# Side-chain replacements in a minibinder against a DUF4168 protein

A methionine at the start of a helix, just beyond a short loop, is the most distinctive residue of the site studied here. It belongs to a DUF4168 domain-containing protein from Flavobacteriales, and a 63-residue minibinder with two helices gathers several side chains around it. All structures and effects described here are computational predictions, judged at the interface and not measured.

Target sequence: MKKLFLTLTLALASTALFAQIPSMNSMGIDPGKQTDMLMEQLASKIDMSDEQVAKMTDIHNEFFKAADKIVESGTMEQMNKLMGEKDSKVQSLLSKEDFIKYKEVTKQSTGALLDKMRKKSKE

Starting binder: PSEGEVLYTKEEVERIIAGLRAEAFLLMMLKMEAGELSFEEAKAEFNRAMAEVTREARARLKP

Predicted complex (target, then binder):
Amino acid sequence: MKKLFLTLTLALASTALFAQIPSMNSMGIDPGKQTDMLMEQLASKIDMSDEQVAKMTDIHNEFFKAADKIVESGTMEQMNKLMGEKDSKVQSLLSKEDFIKYKEVTKQSTGALLDKMRKKSKE
Amino acid sequence: PSEGEVLYTKEEVERIIAGLRAEAFLLMMLKMEAGELSFEEAKAEFNRAMAEVTREARARLKP
């Protein structure tokens, strides 16, 4: 059901979206901006030291830079590896409780980006 | 071929495929983050979706 549903959803969307596909450059997917947005959301949930904030910022600048390239022309294998490497680094910086909060924030952030992309394609 | 279908240039088809690829990629990332799909399931769904998107876009390419 969910595999068939996903395939049918994309096929139906492709028929409707052909005339309205946004430019990736116009979506505001700059890696630094993505990092800033994520860190702002994290600051509302996790109390991080200045050192933790600096390390988290560096990790995510590198993550979003690499992720942009993989989304453009890479593979699901490359993305899965990149996501795992990022999570390992973050897990070593945060308490168990804060890492759980981090994972919830990243899901919300990914969902928001997807919603933004779908909204832009309708315009 | 359907009646009333819009045909696209090669450049338009490339942009359409690129945009739908990015959307499919983000959706698979979200599903994996949420624990709804394993990596292998997400890979299979991504590949299936991209095969369908590519086929549909090529069918609408101007001669």
């Amino acid at each position: 059901m969910k595999k068939l549903f996903l395939t049918l959803t994309l096929a139906l969307a492709s028929t409707a979206l052909f005339a309205q596909i946004p430019s990736m450059n116009s979506m505001g997917i700059d890696p630094g901006k993505q990092t800033d947005m994520l860190m702002e959301q994290l600051a509302s949930k996790i109390d991080m030291s200045d050192e933790q904030v600096a390390k988290m910022t560096d990790i995510h600048n590198e993550f979003f830079k690499a992720a942009d390239k993989i989304v453009e022309s890479g593979t699901m294998e490359q993305m899965n590896k990149l996501m795992g490497e990022k999570d390992s680094k973050v897990q070593s910086l945060l308490s168990k409780e804060d890492f759980i909060k981090y994972k919830e924030v990243t899901k919300q952030s990914t969902g928001a980006l997807l919603d933004k992309m779908r909204k832009k394609s309708k315009e | 071929p359907s009646e009333g279908e819009v045909l696209y240039t090669k450049e338009e088809v490339e942009r359409i495929i690129a945009g739908l690829r990015a959307e499919a990629f983000l959706l698979m990332m979200l599903k994996m983050e949420a624990g709804e799909l394993s990596f292998e399931e997400a890979k299979a769904e991504f590949n299936r979706a991209m095969a369908e998107v590519t086929r549909e876009a090529r069918a609408r390419l101007k001669p």

That methionine is the target's Met76. The binder also reaches a target helix around Thr110 and the greasy N-terminal segment. Every replacement is made in the binder, and each variant is compared with the template, the best design so far, initially the starting binder.

## Serine in place of Glu33, leucine in place of Ala57

Glu33 lies against the target's Met83 and hydrogen-bonds to its Thr110, while Ala57 grazes its Phe18. The pair is computed to be highly unfavorable, and no reliable pose emerges. Serine may be too short to reach Thr110, or leucine may crowd its surroundings; the effects cannot be separated.

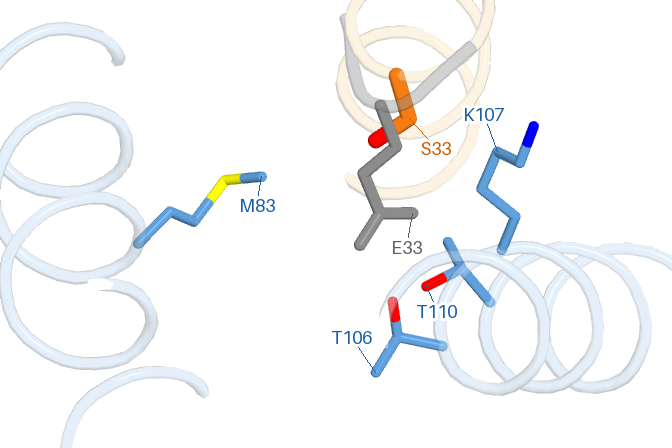
Serine in place of Glu33, overlaid on the template's pose near target Met83 and Thr110, with the old side chain gray, the new one orange and target residues blue. Dashes in these pictures mark polar contacts in a single prediction; the text counts only contacts that most of the models share.

## Isoleucine in place of Leu27, tyrosine in place of Glu45

Leu27 bridges the target's Leu6 and Leu114, and Glu45 rests on its Lys3 and Leu6. This variant is a much poorer predicted binder. It docks differently, with Ile27 keeping only Leu114 and Tyr45 meeting the target's Phe5. Both positions lose Leu6, which may contribute.

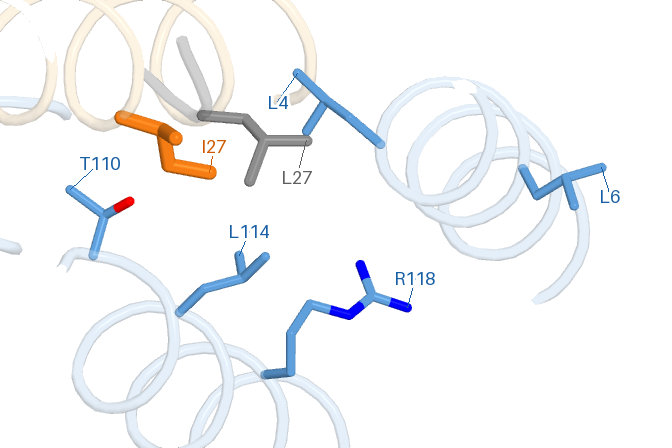
Isoleucine in place of Leu27, near target Leu6 and Leu114.

## Serine in place of Ala57

Ala57, in the second helix, only brushes the target's Phe18. The replacement is computed to be neutral and is not kept. Serine makes no lasting target contact, so that light touch appears dispensable.

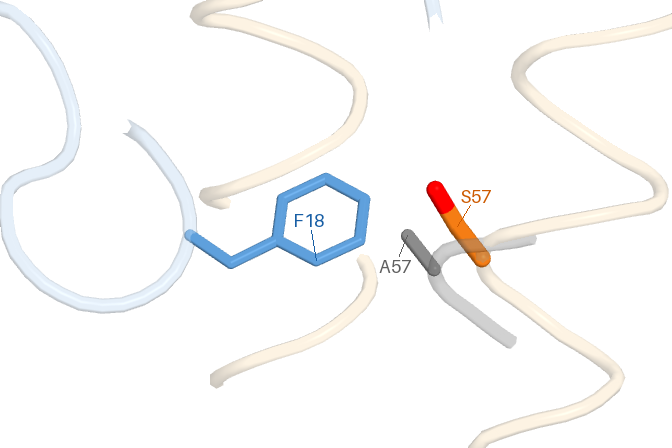
Serine in place of Ala57, with target Phe18.

## Proline in place of Leu30

Leu30, in the first helix, sits against the target's Lys107, Thr110 and Gly111. By the model, the variant is far less likely to bind, and its placement is uncertain. Proline lacks the backbone hydrogen that a helix needs, so it probably distorts the helix as well as removing leucine's packing.

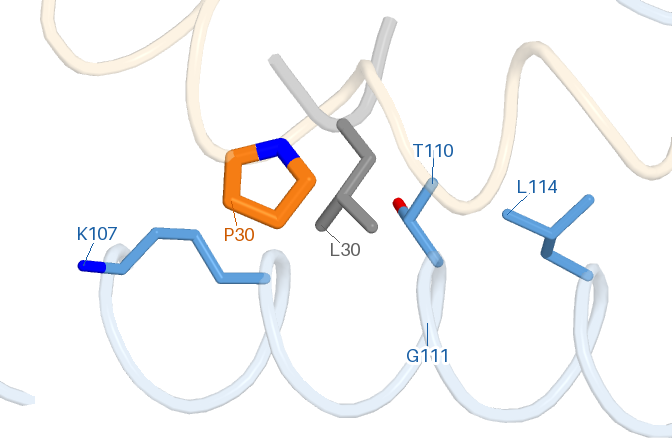
Proline in place of Leu30, overlaid on the template's pose near target Lys107, Thr110 and Gly111.

## Glutamine in place of Glu45, isoleucine in place of Ala49

Glu45 contacts the target's Lys3 and Leu6, and Ala49 its Leu10. Together the replacements give a much poorer predicted binder, with no dependable pose. Losing a negative charge near lysine could be responsible, as could forcing a branched side chain into alanine's space.

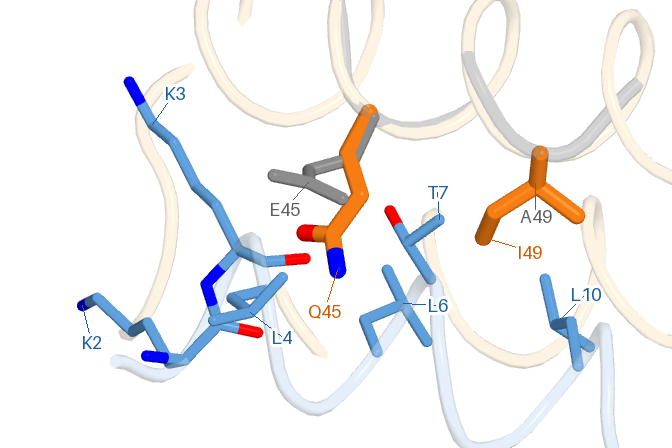
Glutamine in place of Glu45 and isoleucine in place of Ala49, overlaid on the template's pose near target Lys3, Leu6 and Leu10.

## Isoleucine in place of Phe25

The ring of Phe25 covers the target's Ile70, Val71, Gly74, Thr75, Met76 and Met79. This replacement is computed to be strongly unfavorable. The model cannot place the variant reliably, which suggests that this template depends on the ring's broad coverage around the loop.

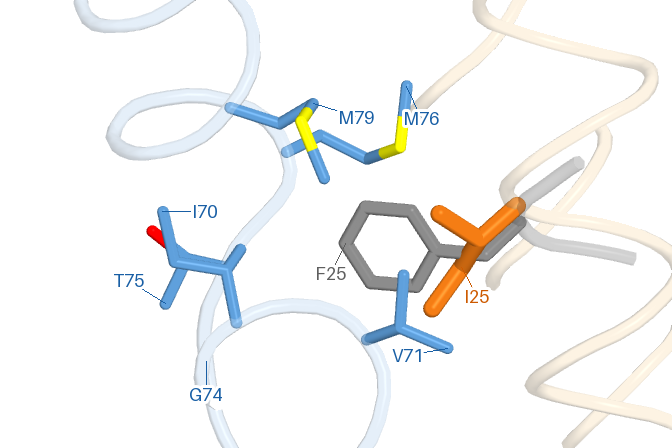
Isoleucine in place of Phe25, overlaid on the template's pose near target Ile70, Val71, Met76 and Met79.

## Alanine in place of Gly19, aspartate in place of Lys43

Gly19 skims the target's Ile21, while Lys43 leans on its Met76 and Glu77, forming a salt bridge with the latter. The variant is a better predicted binder and becomes the template.

Ala19 has no steady target partner, and Asp43 keeps only Met76. As the pose shifts, the binder's Leu30 takes over the target's Leu113 and Leu114 from binder Leu26, and binder Lys31 also reaches Leu114. The salt bridge from binder Glu23 to target Arg118 disappears. Alanine may steady the helix better than glycine, and the new packing may outweigh the lost bridges, but neither replacement can be credited alone.

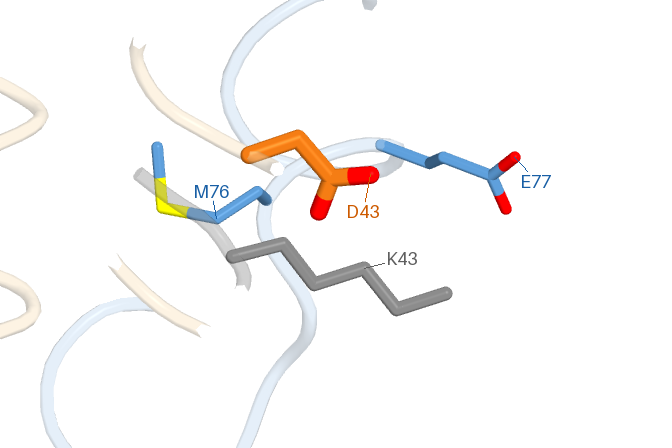
Aspartate in place of Lys43, near target Met76 and Glu77.

## Isoleucine in place of Phe25, aspartate in place of Leu30

Phe25 still spans the target surface from Ile70 to Met79, and Leu30 now nestles among the target's Thr110, Leu113, Leu114 and Met117. The model finds this variant far less likely to bind and settles on no trustworthy pose. Burying a charge in that nonpolar patch is probably costly, though the loss of the ring may also contribute.

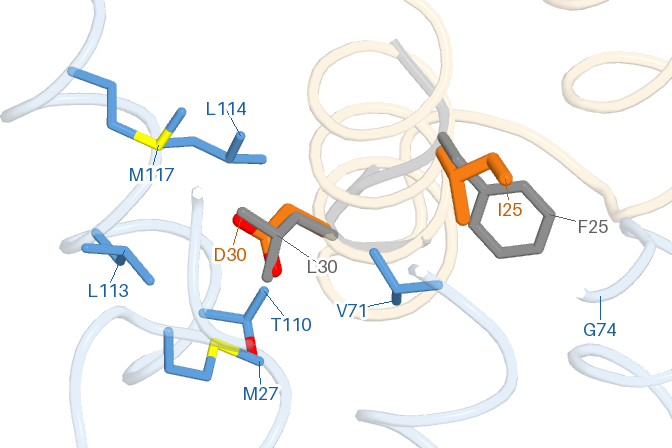
Isoleucine in place of Phe25 and aspartate in place of Leu30, overlaid on the template's pose near target Val71, Leu113 and Leu114.

## Isoleucine in place of Leu20, glycine in place of Ala24

Leu20 touches the target's Thr9 and Leu12, and Ala24 just reaches its Phe5. Predicted binding is about the same, so the template stands. In a shifted pose, Ile20 meets the target's Leu8 and Phe18, and Gly24 grazes its Leu17 and Ile21. The N-terminal segment seems to offer interchangeable nonpolar partners.

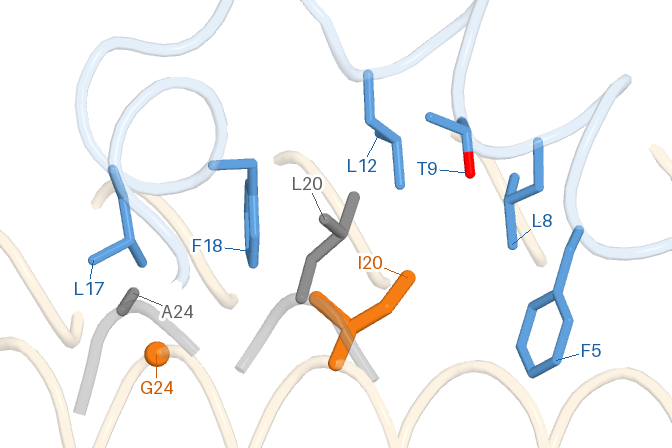
Isoleucine in place of Leu20 and glycine in place of Ala24, near target Phe5, Leu8, Leu12 and Phe18.

## Glycine in place of Glu3

Glu3 lies in the binder's opening loop without a regular target partner. The replacement is computed to be neutral and is set aside. The pose shifts, but glycine also stays clear of the target, as expected outside the interface.

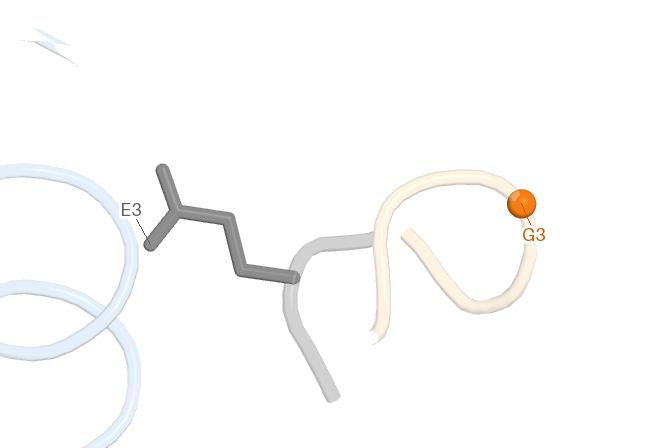
Glycine in place of Glu3, with the old binder overlaid on the new pose and no target residue close enough to draw.

## Leucine in place of Tyr8

Tyr8, in the same loop, rests on the target's Phe18. By the model, the variant is about as likely to bind as the template, which is retained. The pose moves and leucine finds no steady partner, implying that the aromatic contact adds little.

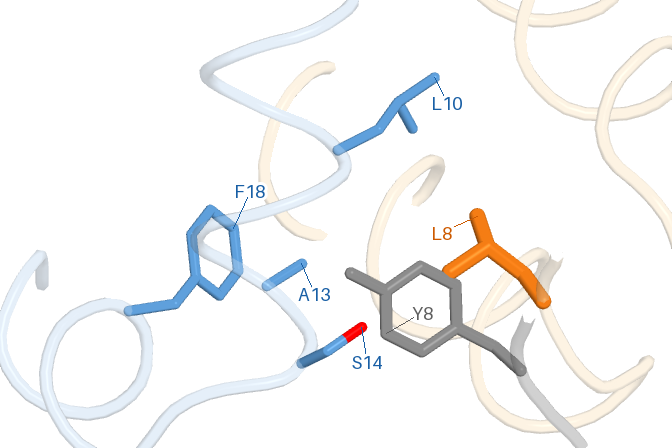
Leucine in place of Tyr8, near target Ser14 and Phe18.

## Isoleucine in place of Glu12

Glu12, early in the first helix, has no consistent target contact. The variant is neither a better nor a poorer predicted binder and is not adopted. Isoleucine brushes the target's Phe18, probably too lightly to matter.

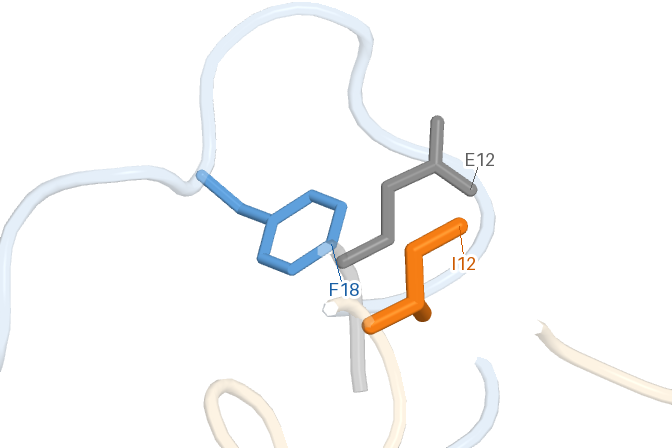
Isoleucine in place of Glu12, with target Phe18.

## Phenylalanine in place of Tyr8

The template's Tyr8 sets its hydroxyl-bearing ring against the target's Phe18. Removing the hydroxyl is computed to make little difference, and tyrosine stays. Phenylalanine meets the target's Ser14 in a shifted pose, again suggesting that this position needs no particular partner.

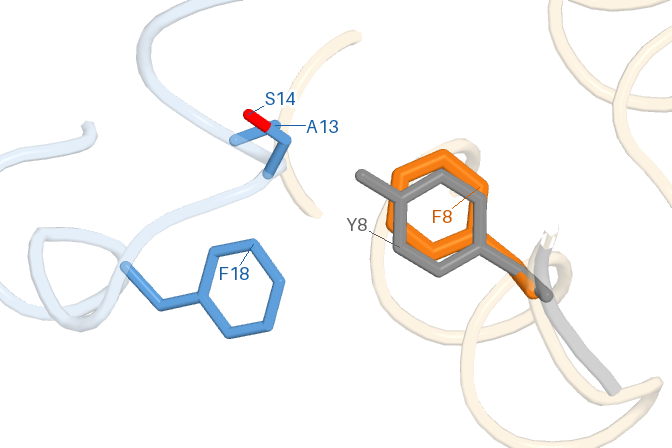
Phenylalanine in place of Tyr8, near target Ser14 and Phe18.

## Aspartate in place of Glu45

In the current template, Glu45 lies against the target's Lys2. The variant is an equivalent predicted binder and is not carried forward. The pose shifts and the shorter acid loses steady contact, so touching this lysine seems unnecessary.

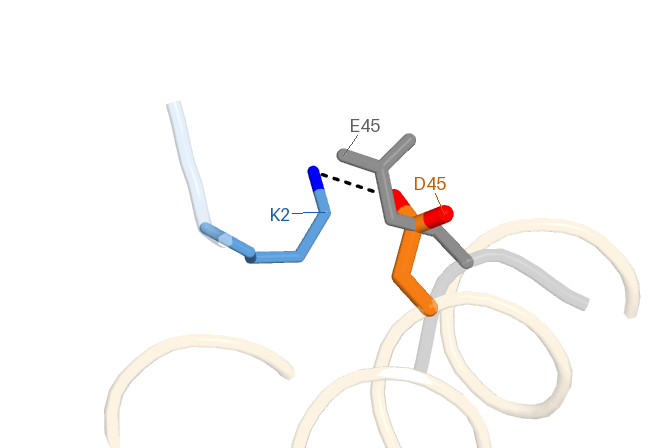
Aspartate in place of Glu45, with target Lys2.

## Valine in place of Ala24

Ala24 makes only glancing contact with the target's Phe5. The replacement is computed to be favorable, and this variant becomes the template. Valine has no stable target contact itself, but the pose shifts and binder Leu20 gains Phe5. The benefit is probably indirect, and the contacts do not fully explain it.

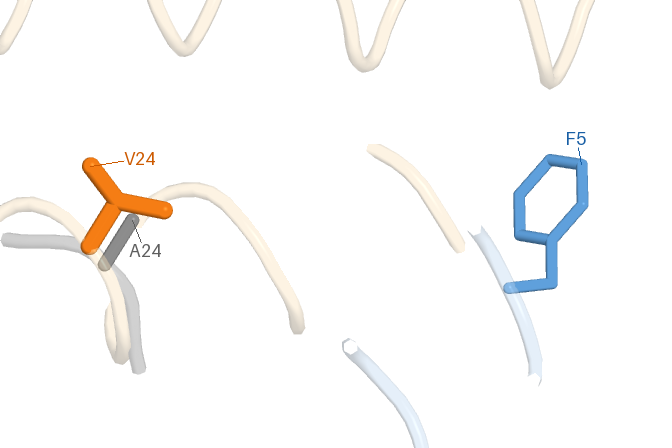
Valine in place of Ala24, with target Phe5.

## Isoleucine in place of Leu20, proline in place of Glu56

Leu20 now contacts the target's Phe5 and Leu8, while Glu56 has no steady partner. This variant is a poorer predicted binder and is discarded. Ile20 moves to the target's Leu12, Pro56 stays off the interface, and the binder gains contacts with target Met24 and Met27. Proline within the second helix is a plausible cause, since Ile20 was tolerated earlier, although that was in another template and alongside Gly24.

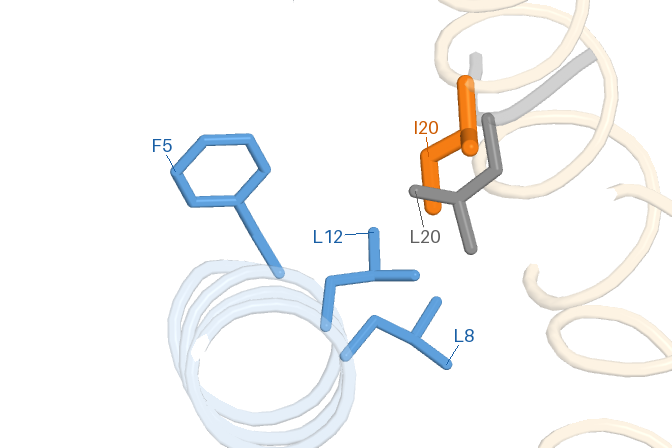
Isoleucine in place of Leu20, near target Phe5, Leu8 and Leu12.

## Isoleucine in place of Phe25, with Ala19, Val24 and Asp43 present

Phe25 again covers the target's Ile70, Val71, Gly74, Thr75, Met76 and Met79. By the model, the variant is more likely to bind, and it becomes the template.

Ile25 keeps only Val71, but binder Ala22 and Leu26 now join it there. Binder Met29 gains the target's Met83, while Asp43 leaves Met76. The smaller side chain may let the helix settle closer to the target. Because the same replacement is highly unfavorable in the starting design, its predicted benefit appears to depend on the replacements already in place.

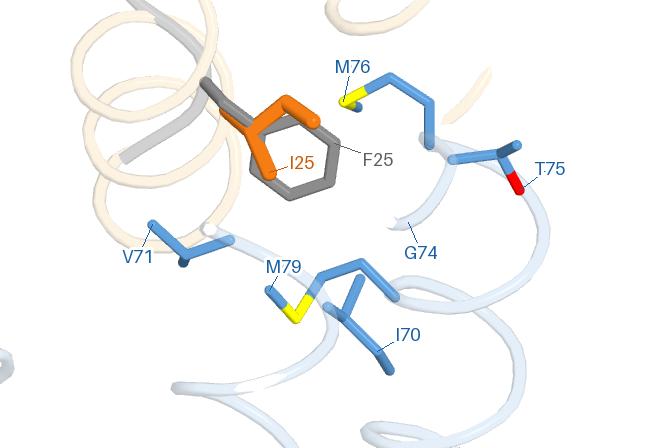
Isoleucine in place of Phe25, near target Val71, Met76 and Met79.

## The final design and what the target favors

The best design overall carries Ala19, Val24, Ile25 and Asp43. It is a far better predicted binder than the start, with a confidently modelled interface.

Final binder: PSEGEVLYTKEEVERIIAALRAEVILLMMLKMEAGELSFEEADAEFNRAMAEVTREARARLKP

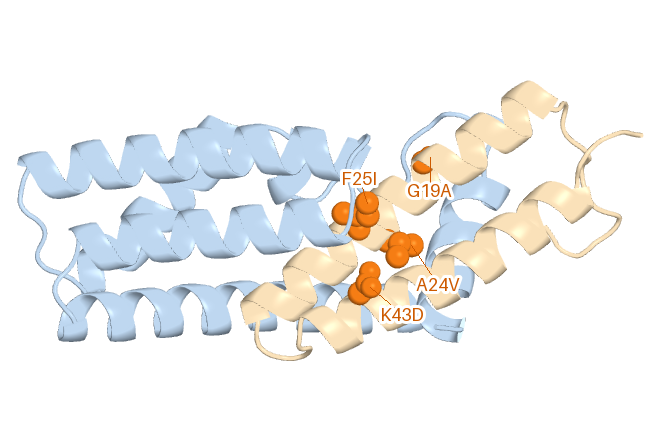
The final complex, with the target pale blue, the binder pale orange and the side chains that differ from the start as orange spheres.

The predictions favor a largely nonpolar interface. Binder Met28, Met32, Phe39 and Phe46 surround the target's Met76, and Met29 reaches its Met27, Met79 and Met83. Ala22, Ile25 and Leu26 gather on the target's Val71, while Leu30 lies against its Thr110, Leu113 and Leu114. Polar contacts border this core: binder Arg21 hydrogen-bonds to the backbone of target Gly74, Glu33 pairs with target Lys86 and Thr106, and Glu36 with target Arg118. Many of these contacts are never varied, so their importance is inferred from the structure.

The model favors leucine at binder position 30 and valine over alanine at 24. It favors alanine at 19 and aspartate at 43 as a pair, and isoleucine at 25 only alongside the other retained replacements. The single replacements at positions 3, 8, 12 and 57 make little difference. The predictions argue against proline within the helices and charge at position 30, and, less certainly because other replacements accompany them, against shortening Glu33 or removing the acid at position 45.